What a Nudix hydrolase domain asks of a minibinder

The surface the binder covers is mixed. Strands offer greasy side chains beside lysines, and helices add a tyrosine, a histidine and more charge. It belongs to a Nudix hydrolase domain-containing protein from Erysipelotrichales, a family whose members typically cleave nucleoside diphosphates linked to other groups.

Target sequence: MHHTCYDSKKERIKMGKVNFHITVKAIVIHEGKILIMKRVRPSSDGLGWWELPGGGLEYGETPHEALIRELKEETGLDIKILKPVYTFTAIRENYQTVGIGFLTIPTNDHVILSDEHTDYRFVSQDELKDSLDVHIYKDIEKALDEYNQLIEYHKLKK
Starting binder sequence: EIELSDEEVRASIAQLLKVIEQAIENGQRPVARILIQAIYEFMDSNEYDLTDEDLKERLKEAEEELQ

Modelled complex:
């Protein structure tokens, strides 16, 4: 059954002249470092080669399902999703993307890249300033702060 | 195992609700629906029962707007 005028299980988002995309991204923290991946092609704005793993929702997926699928496809990693930590909006000529970033931890650590990326790195906070587009660095820094606070909270509980 | 405090869960829900409400105001209804799913998945994965009355009312209003 279709929900309101432009949302249904059998149809993607339907908006007159502009398409909307939903993207999910993972901040994968392993041993205090964050996974970043090098794209085969530069970002659509032409400024960045490195990005967080993740991708677009497919029809019928929830955000968590999409994120788990994308991480497995792109990196071979299985992840535990801890919490959403940021959202973003990217506007292009013919479509708009709304994204959700999630704080995650991997349950395995052997990365196997798909054809969509040529390299990966686990980077410290200090290394991030040199590796990513300015736009996403602030979101990653916020997520690291939240993760560190979460870890400190658990240490204090014990 | 990492467990989230009630305050942390409420903050994450409030963050998503702000974006949801803005999406509804801007006519981005399918986006709002997906973000609401993210709230429910988050609550379910933490076995969290939302009791904050302000957040409950905001979520209810958002769902009503989308129906």
């Amino acid at each position: 059954m279709h929900h309101t005028c432009y949302d249904s299980k059998k149809e993607r988002i339907k908006m007159g002249k502009v398409n909307f995309h939903i993207t999910v991204k993972a901040i994968v923290i392993h041993e205090g470092k964050i996974l970043i991946m090098k794209r085969v092609r530069p970002s659509s704005d032409g400024l960045g080669w490195w990005e967080l793993p993740g991708g677009g929702l497919e029809y019928g997926e929830t955000p968590h399902e999409a994120l788990i699928r994308e991480l497995k496809e792109e990196t071979g990693l299985d992840i535990k999703i801890l919490k959403p930590v940021y959202t973003f909006t990217a506007i292009r000529e013919n479509y708009q993307t709304v994204g959700i970033g999630f704080l995650t931890i991997p349950t395995n650590d052997h990365v196997i890249l798909s054809d969509e990326h040529t390299d990966y790195r686990f980077v410290s906070q200090d290394e991030l300033k040199d590796s990513l587009d300015v736009h996403i660095y602030k979101d990653i820094e916020k997520a690291l702060d939240e993760y560190n606070q979460l870890i400190e909270y658990h240490k204090l509980k014990k | 195992e990492i467990e989230l405090s009630d305050e942390e869960v409420r903050a994450s829900i409030a963050q998503l609700l702000k974006v949801i409400e803005q999406a509804i105001e801007n006519g981005q209804r399918p986006v709002a629906r997906i973000l609401i799913q993210a709230i429910y998945e988050f609550m379910d994965s933490n076995e969290y029962d939302l009791t904050d009355e302000d957040l409950k009312e905001r979520l209810k209003e958002a769902e009503e707007e989308l129906q």

In the starting model, the binder's first loop lies near the target's K80, K83, L150 and H154. Its helix 1 reaches P84 and T87, and its helix 2 covers F20, I22, P63 and I100. Structures and binding changes alike are computed predictions, and no measurement has confirmed them. Each mutant is compared with the parent, the best design so far, and replaces it only if predicted to bind better.

1. I'm curious whether a mutant with R33->P and Q67->D holds the target more firmly than the parent does. What do you think?
Prediction: No, far less firmly. In the parent, neither R33, in helix 2, nor Q67, in the end loop, has a steady contact with the target. With both swaps the model finds no reliable way to dock the binder. Proline fits poorly inside a helix, so R33->P may disturb the binder's own shape, though the two swaps are not separated. The parent stays.

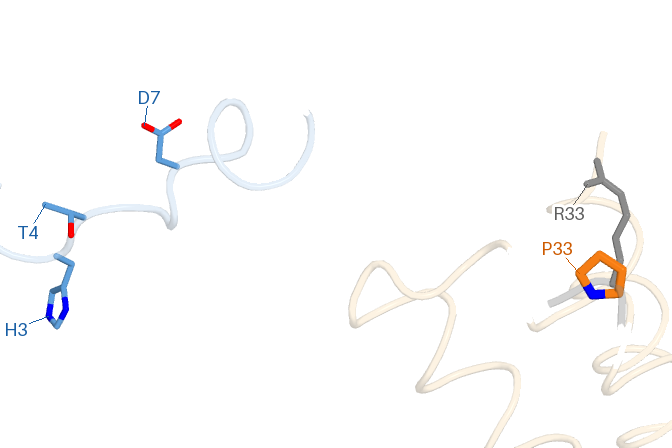
The R33->P swap near target residues H3, T4 and D7, with the old side chain gray, the new one orange and the target's residues blue. Dashes in these pictures mark polar contacts in a single prediction; the discussion ignores those that don't recur across predictions.

2. What would you expect E3->F and F42->V, made together, to do to the strength of binding, if anything?
Prediction: Weaken it greatly. In the parent, E3 in the first loop pairs its charge with the target's K157, and its backbone hydrogen-bonds to H154. F42, in helix 2, lies against K83 and P84. The mutant gives no trustworthy pose, so its new contacts can't be read. Phenylalanine has no charge to offer K157, and valine is smaller than the ring it replaces; either may contribute. The parent stays.

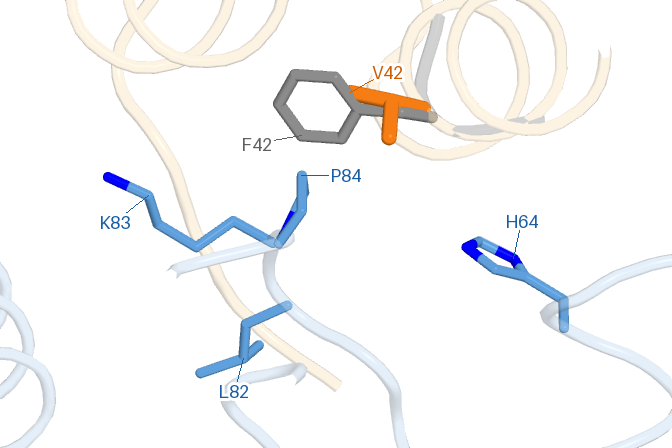
The F42->V swap, laid onto the earlier design's pose, near target residues H64, L82, K83 and P84.

3. What happens to binding in the mutant with L35->Y and L66->V?
Prediction: It goes up by a large margin. L35, in helix 2, rests on the target's I100. Y35 keeps that contact, adds T87, and its side chain hydrogen-bonds to the backbone of G99. Position 66 touches nothing steadily before or after, so tyrosine's mix of ring and polar group is the likelier source of the gain. Elsewhere, Q15 and L16 pick up M1 while S12 loses P84. This mutant becomes the parent.

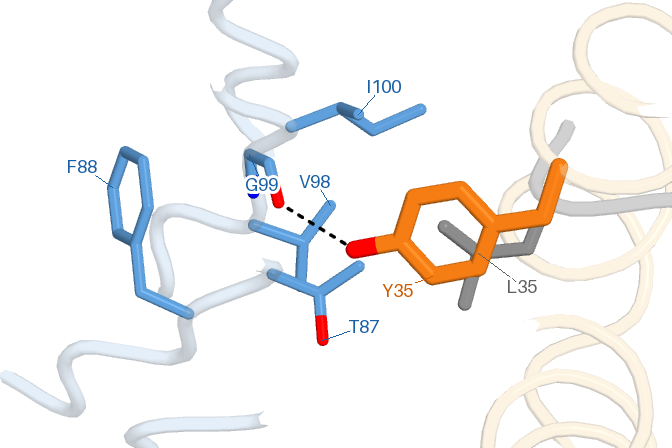
The L35->Y swap near target residues T87, F88, V98, G99 and I100.

4. Does the mutant carrying E1->W and I2->K outperform the parent at binding?
Prediction: No, it underperforms badly. In this parent, E1 only grazes K80 and H154, while I2 nestles against L150, I151 and H154. W1 finds L82 and I105, but K2 gives up all three of I2's partners for Y153. Nearby, L4 loses L150, and Q15 and L16 lose M1. A charged lysine probably suits this greasy patch less well than isoleucine, though W1 may share the blame. The parent stays.

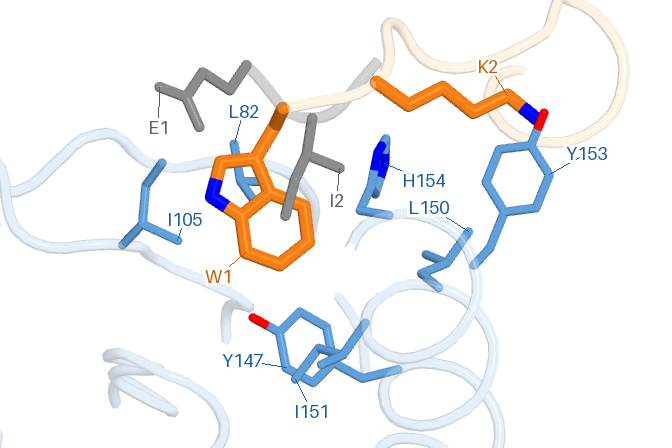
The E1->W and I2->K swaps near target residues L82, I105, Y147, L150, I151, Y153 and H154.

5. If E8->M and F42->H were adopted, would they be worth keeping for binding purposes?
Prediction: Yes, binding improves with them. E8, in helix 1, scarcely meets L150, whereas M8 lies against both Q149 and L150. H42 keeps F42's contacts with K83 and P84. I2 also gains L82 and a backbone hydrogen bond to K80, and S12 regains P84. Methionine's greasy chain plausibly suits L150 better than a charged glutamate, but the swaps came together. This mutant becomes the parent.

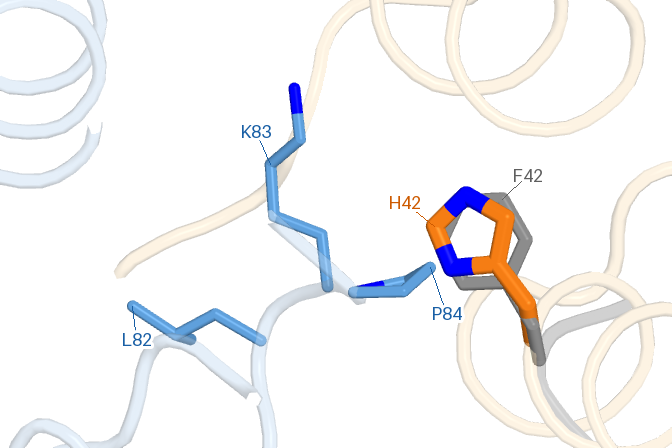
The F42->H swap near target residues L82, K83 and P84.

6. How do E3->N, E41->T and S45->N, taken together, alter the way the binder recognises the target?
Prediction: Recognition worsens. N3 keeps the backbone hydrogen bond to H154, and position 45 barely meets H64 either way. The visible loss is in helix 2: E41's side chain hydrogen-bonds to T62 and to the backbone of H64, and T41 keeps only packing against H64. Threonine is shorter and uncharged, which may explain the lost bonds. A new hydrogen bond from S12 to the backbone of P84 doesn't make up the difference. The parent stays.

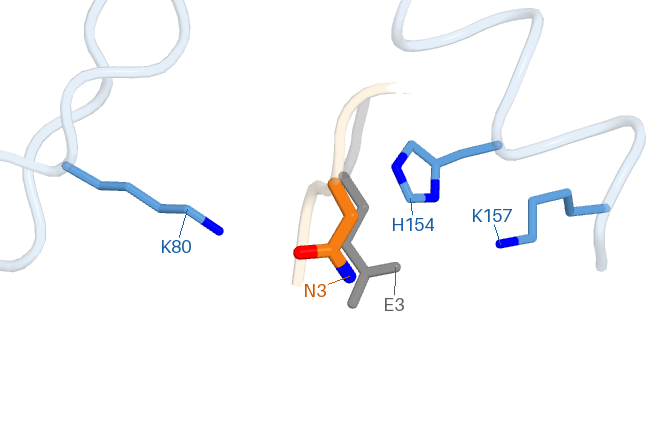
The E3->N swap near target residues K80, H154 and K157.

7. I'd appreciate your insight on L4->N, S12->D and Q15->Y: does this mutant grip the target more firmly than the parent?
Prediction: Yes, more firmly. N4 gives up K83 but keeps L150, and its side chain hydrogen-bonds to the backbone of L82. D12 still meets P84 and now forms a salt bridge with K83, despite sitting near the like-charged E146. Y15, where glutamine had no steady contact, lies against Y86 and hydrogen-bonds to both the side chain and the backbone of T87. E1 gains a backbone hydrogen bond to H154 as E3 loses its own. Added polar pairing probably helps, but no single swap can claim the gain. This mutant becomes the parent.

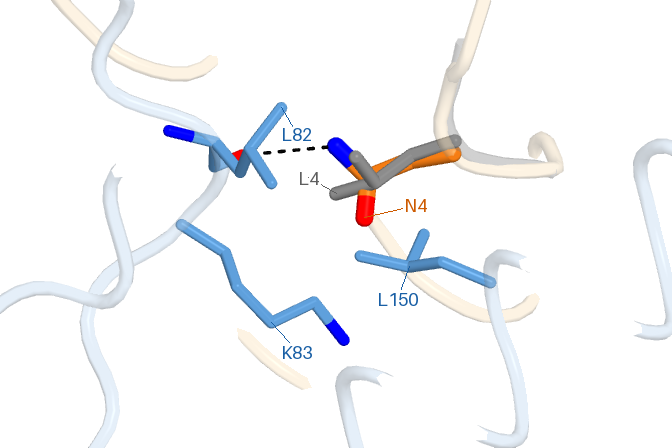
The L4->N swap near target residues L82, K83 and L150.

8. What would you expect N4->D, D12->N and Q37->L to do to the strength of binding?
Prediction: Weaken it greatly. In the parent, N4 bonds to the backbone of L82, D12 pairs with K83, and Q37, in helix 2, only skims E61, T62 and P63. The mutant has no dependable pose, so there are no new contacts to compare. The three swaps can't be told apart, and the parent's contacts alone don't explain so large a drop. The parent stays.

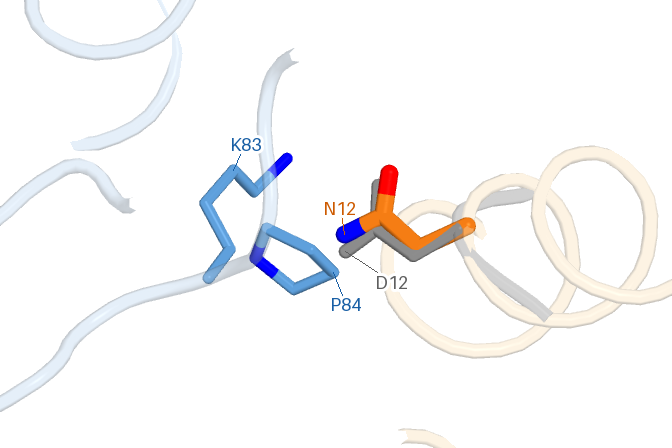
The D12->N swap, laid onto the earlier design's pose, near target residues K83 and P84.

9. What happens to binding in the mutant with V19->K and V31->I?
Prediction: It stays about where it was. K19, in helix 1, still touches T87, and I31, in helix 2, still covers F20 and V98. Y15 loses its hydrogen bond to the T87 side chain but gains V85, and L16 gains I100. Isoleucine is as greasy as valine, and lysine's long chain can still reach threonine, which may be why little changes. The parent stays.

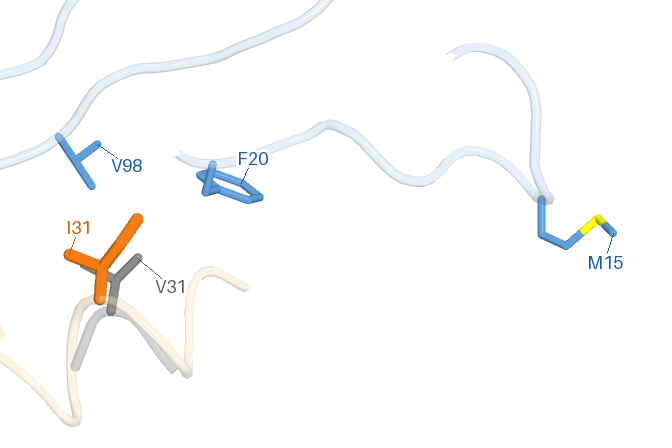
The V31->I swap near target residues M15, F20 and V98.

10. Does a mutant with E3->S, Y35->L and H42->F outperform the parent?
Prediction: No, it underperforms. The binder settles in a different pose. S3 has no steady partner where E3 had a salt bridge with K157. L35 meets I22 and V98 but loses the hydrogen bond to the backbone of G99. F42 gains broad packing on P84, V85, Y86, T87 and I100, yet the prediction still falls. Leucine can't replace tyrosine's polar group, a likely part of the loss. The parent stays.

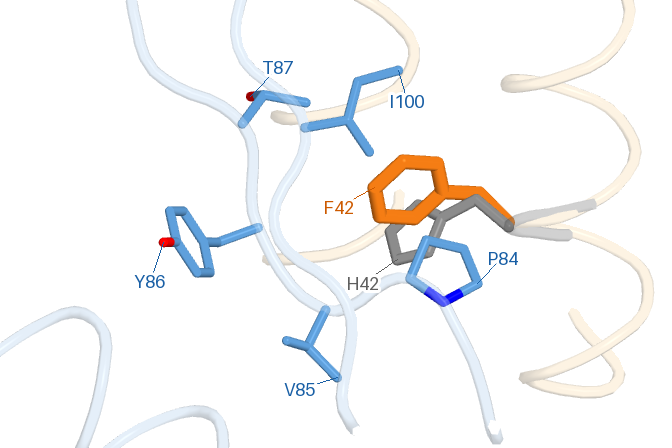
The H42->F swap, with the old binder laid onto the new pose, near target residues P84, V85, Y86, T87 and I100.

11. If A38->F and H42->W were adopted, would binding benefit?
Prediction: No, binding declines sharply with them. Both helix 2 side chains make more contact than before: F38 with I22, P63 and I100, and W42 with I81, L82, K83, P84 and F102. Yet E3 loses its salt bridge with K157, N4 loses L150 and M8 loses Q149. Two much bulkier side chains may push the first loop and helix 1 out of place. The parent stays.

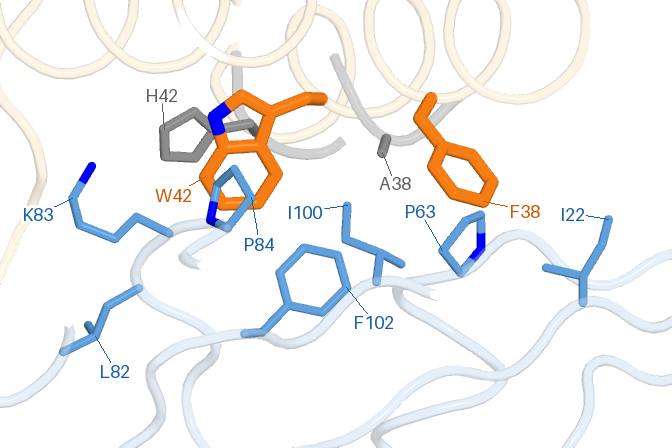
The A38->F and H42->W swaps near target residues I22, P63, L82, K83, P84, I100 and F102.

12. How do Y15->W, A38->V and H42->R alter the binder's recognition of the target?
Prediction: Recognition worsens greatly. W15 spreads over P84, V85, Y86 and T87 but loses both of Y15's hydrogen bonds. V38 gains P84 and F102. R42 keeps K83 and P84, but now sets positive charge beside positive charge, and that repulsion is one plausible cost. I2 also loses its backbone bond to K80, and L16 loses P84. The parent stays.

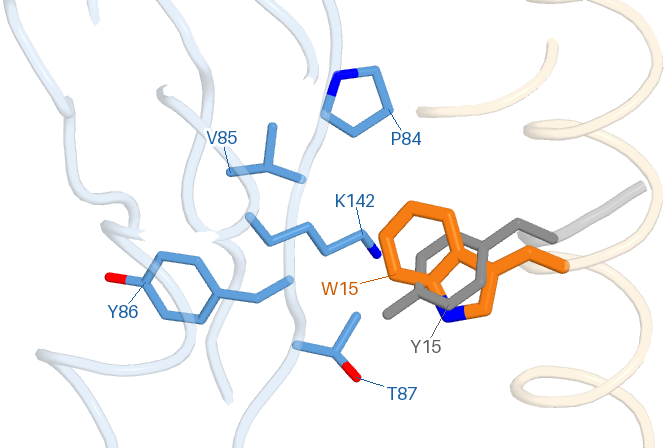
The Y15->W swap near target residues P84, V85, Y86, T87 and K142.

13. I'm curious about E1->A, S5->D and N46->L: is the target bound more firmly than by the parent?
Prediction: No, far less firmly. E1 holds K80 through a salt bridge and H154 through its backbone, and A1 holds neither. D5 still touches Y153, while L46 loses N46's faint contact with L82. Next door, I2 drops its backbone bond to K80 and its packing on L82 and L150. Alanine has no charge to offer K80, which may loosen this end of the binder. The parent stays.

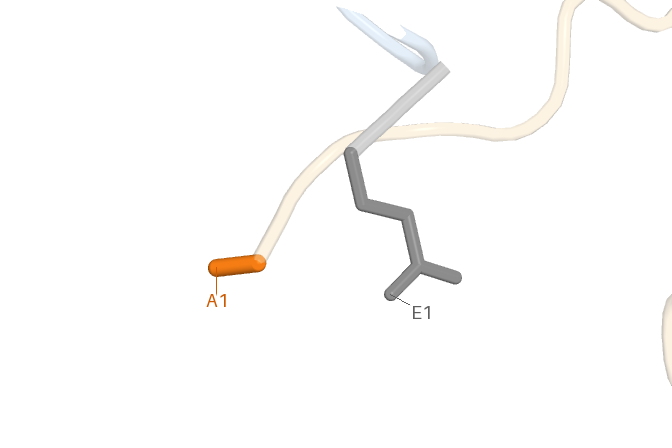
The E1->A swap, with the old binder laid onto the new pose and no target residue close enough to be drawn.

14. What would you expect E1->M and L16->K to do to the strength of binding?
Prediction: Weaken it greatly. No dependable pose emerges. In the parent, E1 pairs with K80, and L16, in helix 1, lies against P84. Methionine can't form the salt bridge, and lysine brings charge to a greasy contact; both may matter, and nothing here separates them. The parent stays.

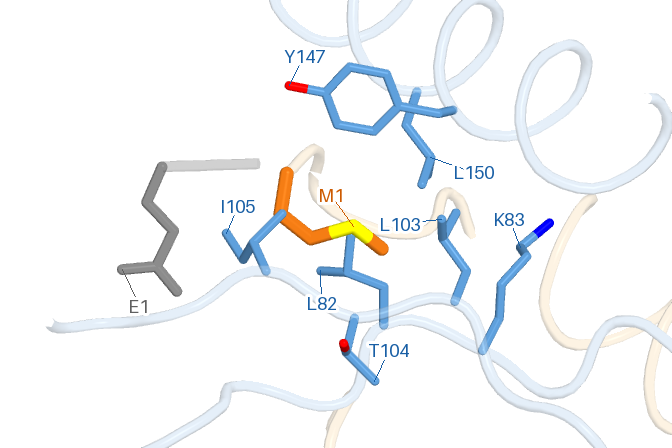
The E1->M swap, laid onto the earlier design's pose, near target residues L82, K83, L103, T104, I105, Y147 and L150.

15. What happens to binding in the mutant with E41->Y and N46->L?
Prediction: It goes down a long way, again without a credible pose. E41's side chain bonds to T62 and to the backbone of H64, while N46 only brushes L82. Tyrosine is bulkier and uncharged, so it may not fit the place glutamate fills, though N46->L can't be excluded. The parent stays.

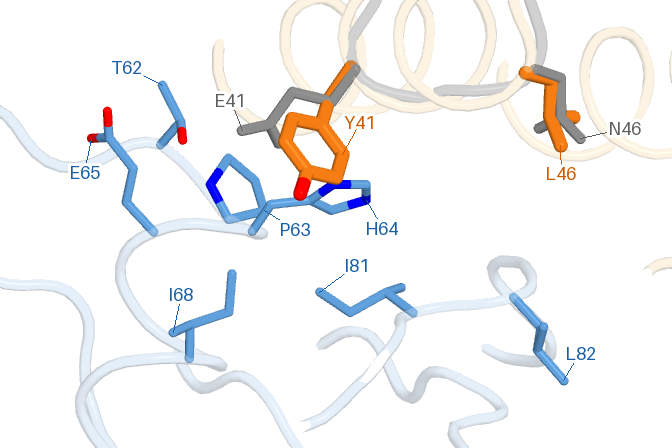
The E41->Y and N46->L swaps, laid onto the earlier design's pose, near target residues T62, P63, H64, E65, I68, I81 and L82.

16. Does the mutant with A11->K, A38->V and D52->N outperform the parent?
Prediction: No, they perform about alike. Positions 11 and 52 have no steady target contact before or after. V38 turns a glancing touch on P63 and I100 into packing on P63, P84, I100 and F102. Meanwhile Y15 loses its bond to the T87 side chain and I34 loses L57. The small greasy gain and these losses may offset each other. The parent stays.

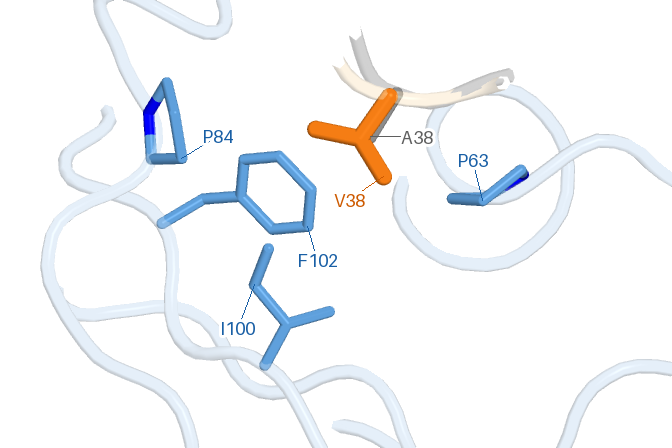
The A38->V swap near target residues P63, P84, I100 and F102.

17. If Y15->E, I34->V and S45->Q were adopted, would they be worth keeping?
Prediction: Not especially; binding barely changes. E15 loses every steady contact Y15 had. V34 keeps I22, L57 and P63, as expected of a similar greasy side chain. Q45 gains a side-chain hydrogen bond to the backbone of I81, which may offset part of the loss at 15. The parent stays.

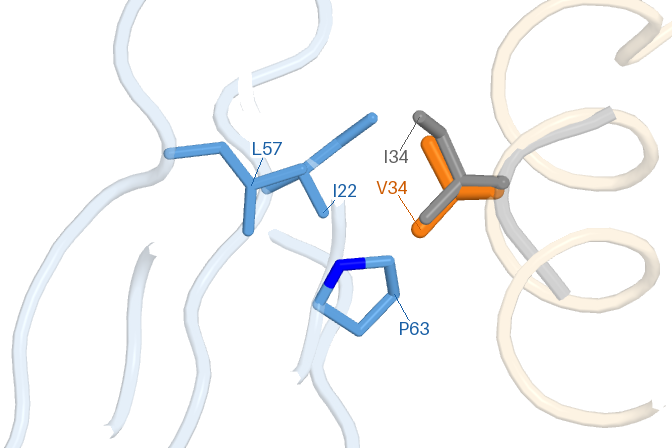
The I34->V swap near target residues I22, L57 and P63.

18. How do D12->N and V19->P alter the way the binder recognises the target?
Prediction: Recognition is essentially unchanged. N12 still lies against K83 and P84 but has no salt bridge. P19 still touches T87. Y15 trades its bond to the T87 side chain for packing on V85. Removing D12's charge ends both its attraction to K83 and its repulsion from E146, and the two may roughly cancel. The parent stays.

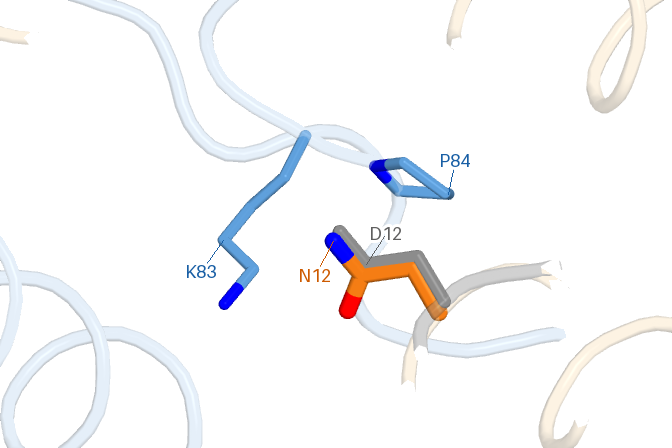
The D12->N swap near target residues K83 and P84.

The best design overall is therefore the mutant from question 7, which also carries the swaps from questions 3 and 5. It is predicted to bind far better than the starting design.
Final binder sequence: EIENSDEMVRADIAYLLKVIEQAIENGQRPVARIYIQAIYEHMDSNEYDLTDEDLKERLKEAEEEVQ

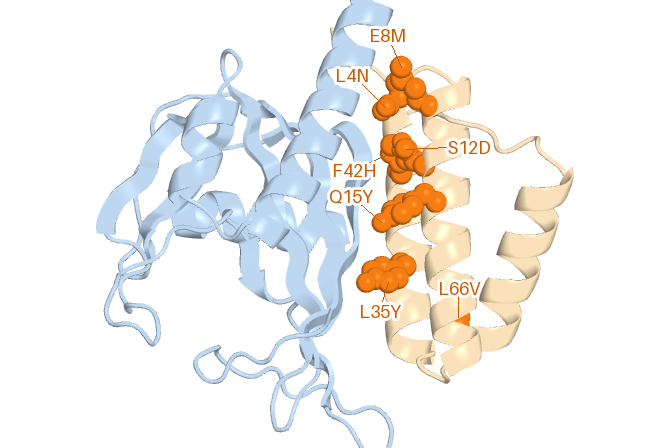
The whole final complex, with the target pale blue, the binder pale orange and the side chains that differ from the start shown as orange spheres.

What does this target want from a binder? The predictions favor a tyrosine at 35 most clearly, with its ring on T87 and I100 and its polar group bonded to the backbone of G99. In the first loop they favor glutamate at 1, facing K80, and a greasy residue at 2, near L82, L150 and I151. Tryptophan, alanine and methionine at 1 all appear in much weaker mutants, though always with other swaps. Glutamate at 3 can pair with K157, and asparagine at 4 suits the backbone of L82.

In the helices, methionine at 8 suits L150, and leucine at 16 suits P84. Glutamate at 41 serves T62 and H64, and both replacements tried there come with losses. Histidine at 42 arrives with a gain, while valine, phenylalanine, tryptophan and arginine there all come with losses, never alone.

Some positions look forgiving. Position 31 accepts isoleucine and 34 accepts valine, so a greasy side chain seems to be enough. Position 19 tolerates lysine or proline. Aspartate at 12 and tyrosine at 15 arrive with a gain, yet mutants lacking one or the other can hold level, so neither looks essential. Valine at 38 appears in both a level mutant and a much weaker one, so it is probably not decisive.

The predictions advise against proline at 33 in helix 2, lysine at 2 or 16 where the target is greasy, positive charge at 42 beside K83, and large rings crowded together at 38 and 42. Most of these warnings come from combined swaps, so each is a lean rather than a rule. More contact is also no guarantee: several mutants touch more of the target at the swapped position and are still predicted to bind worse.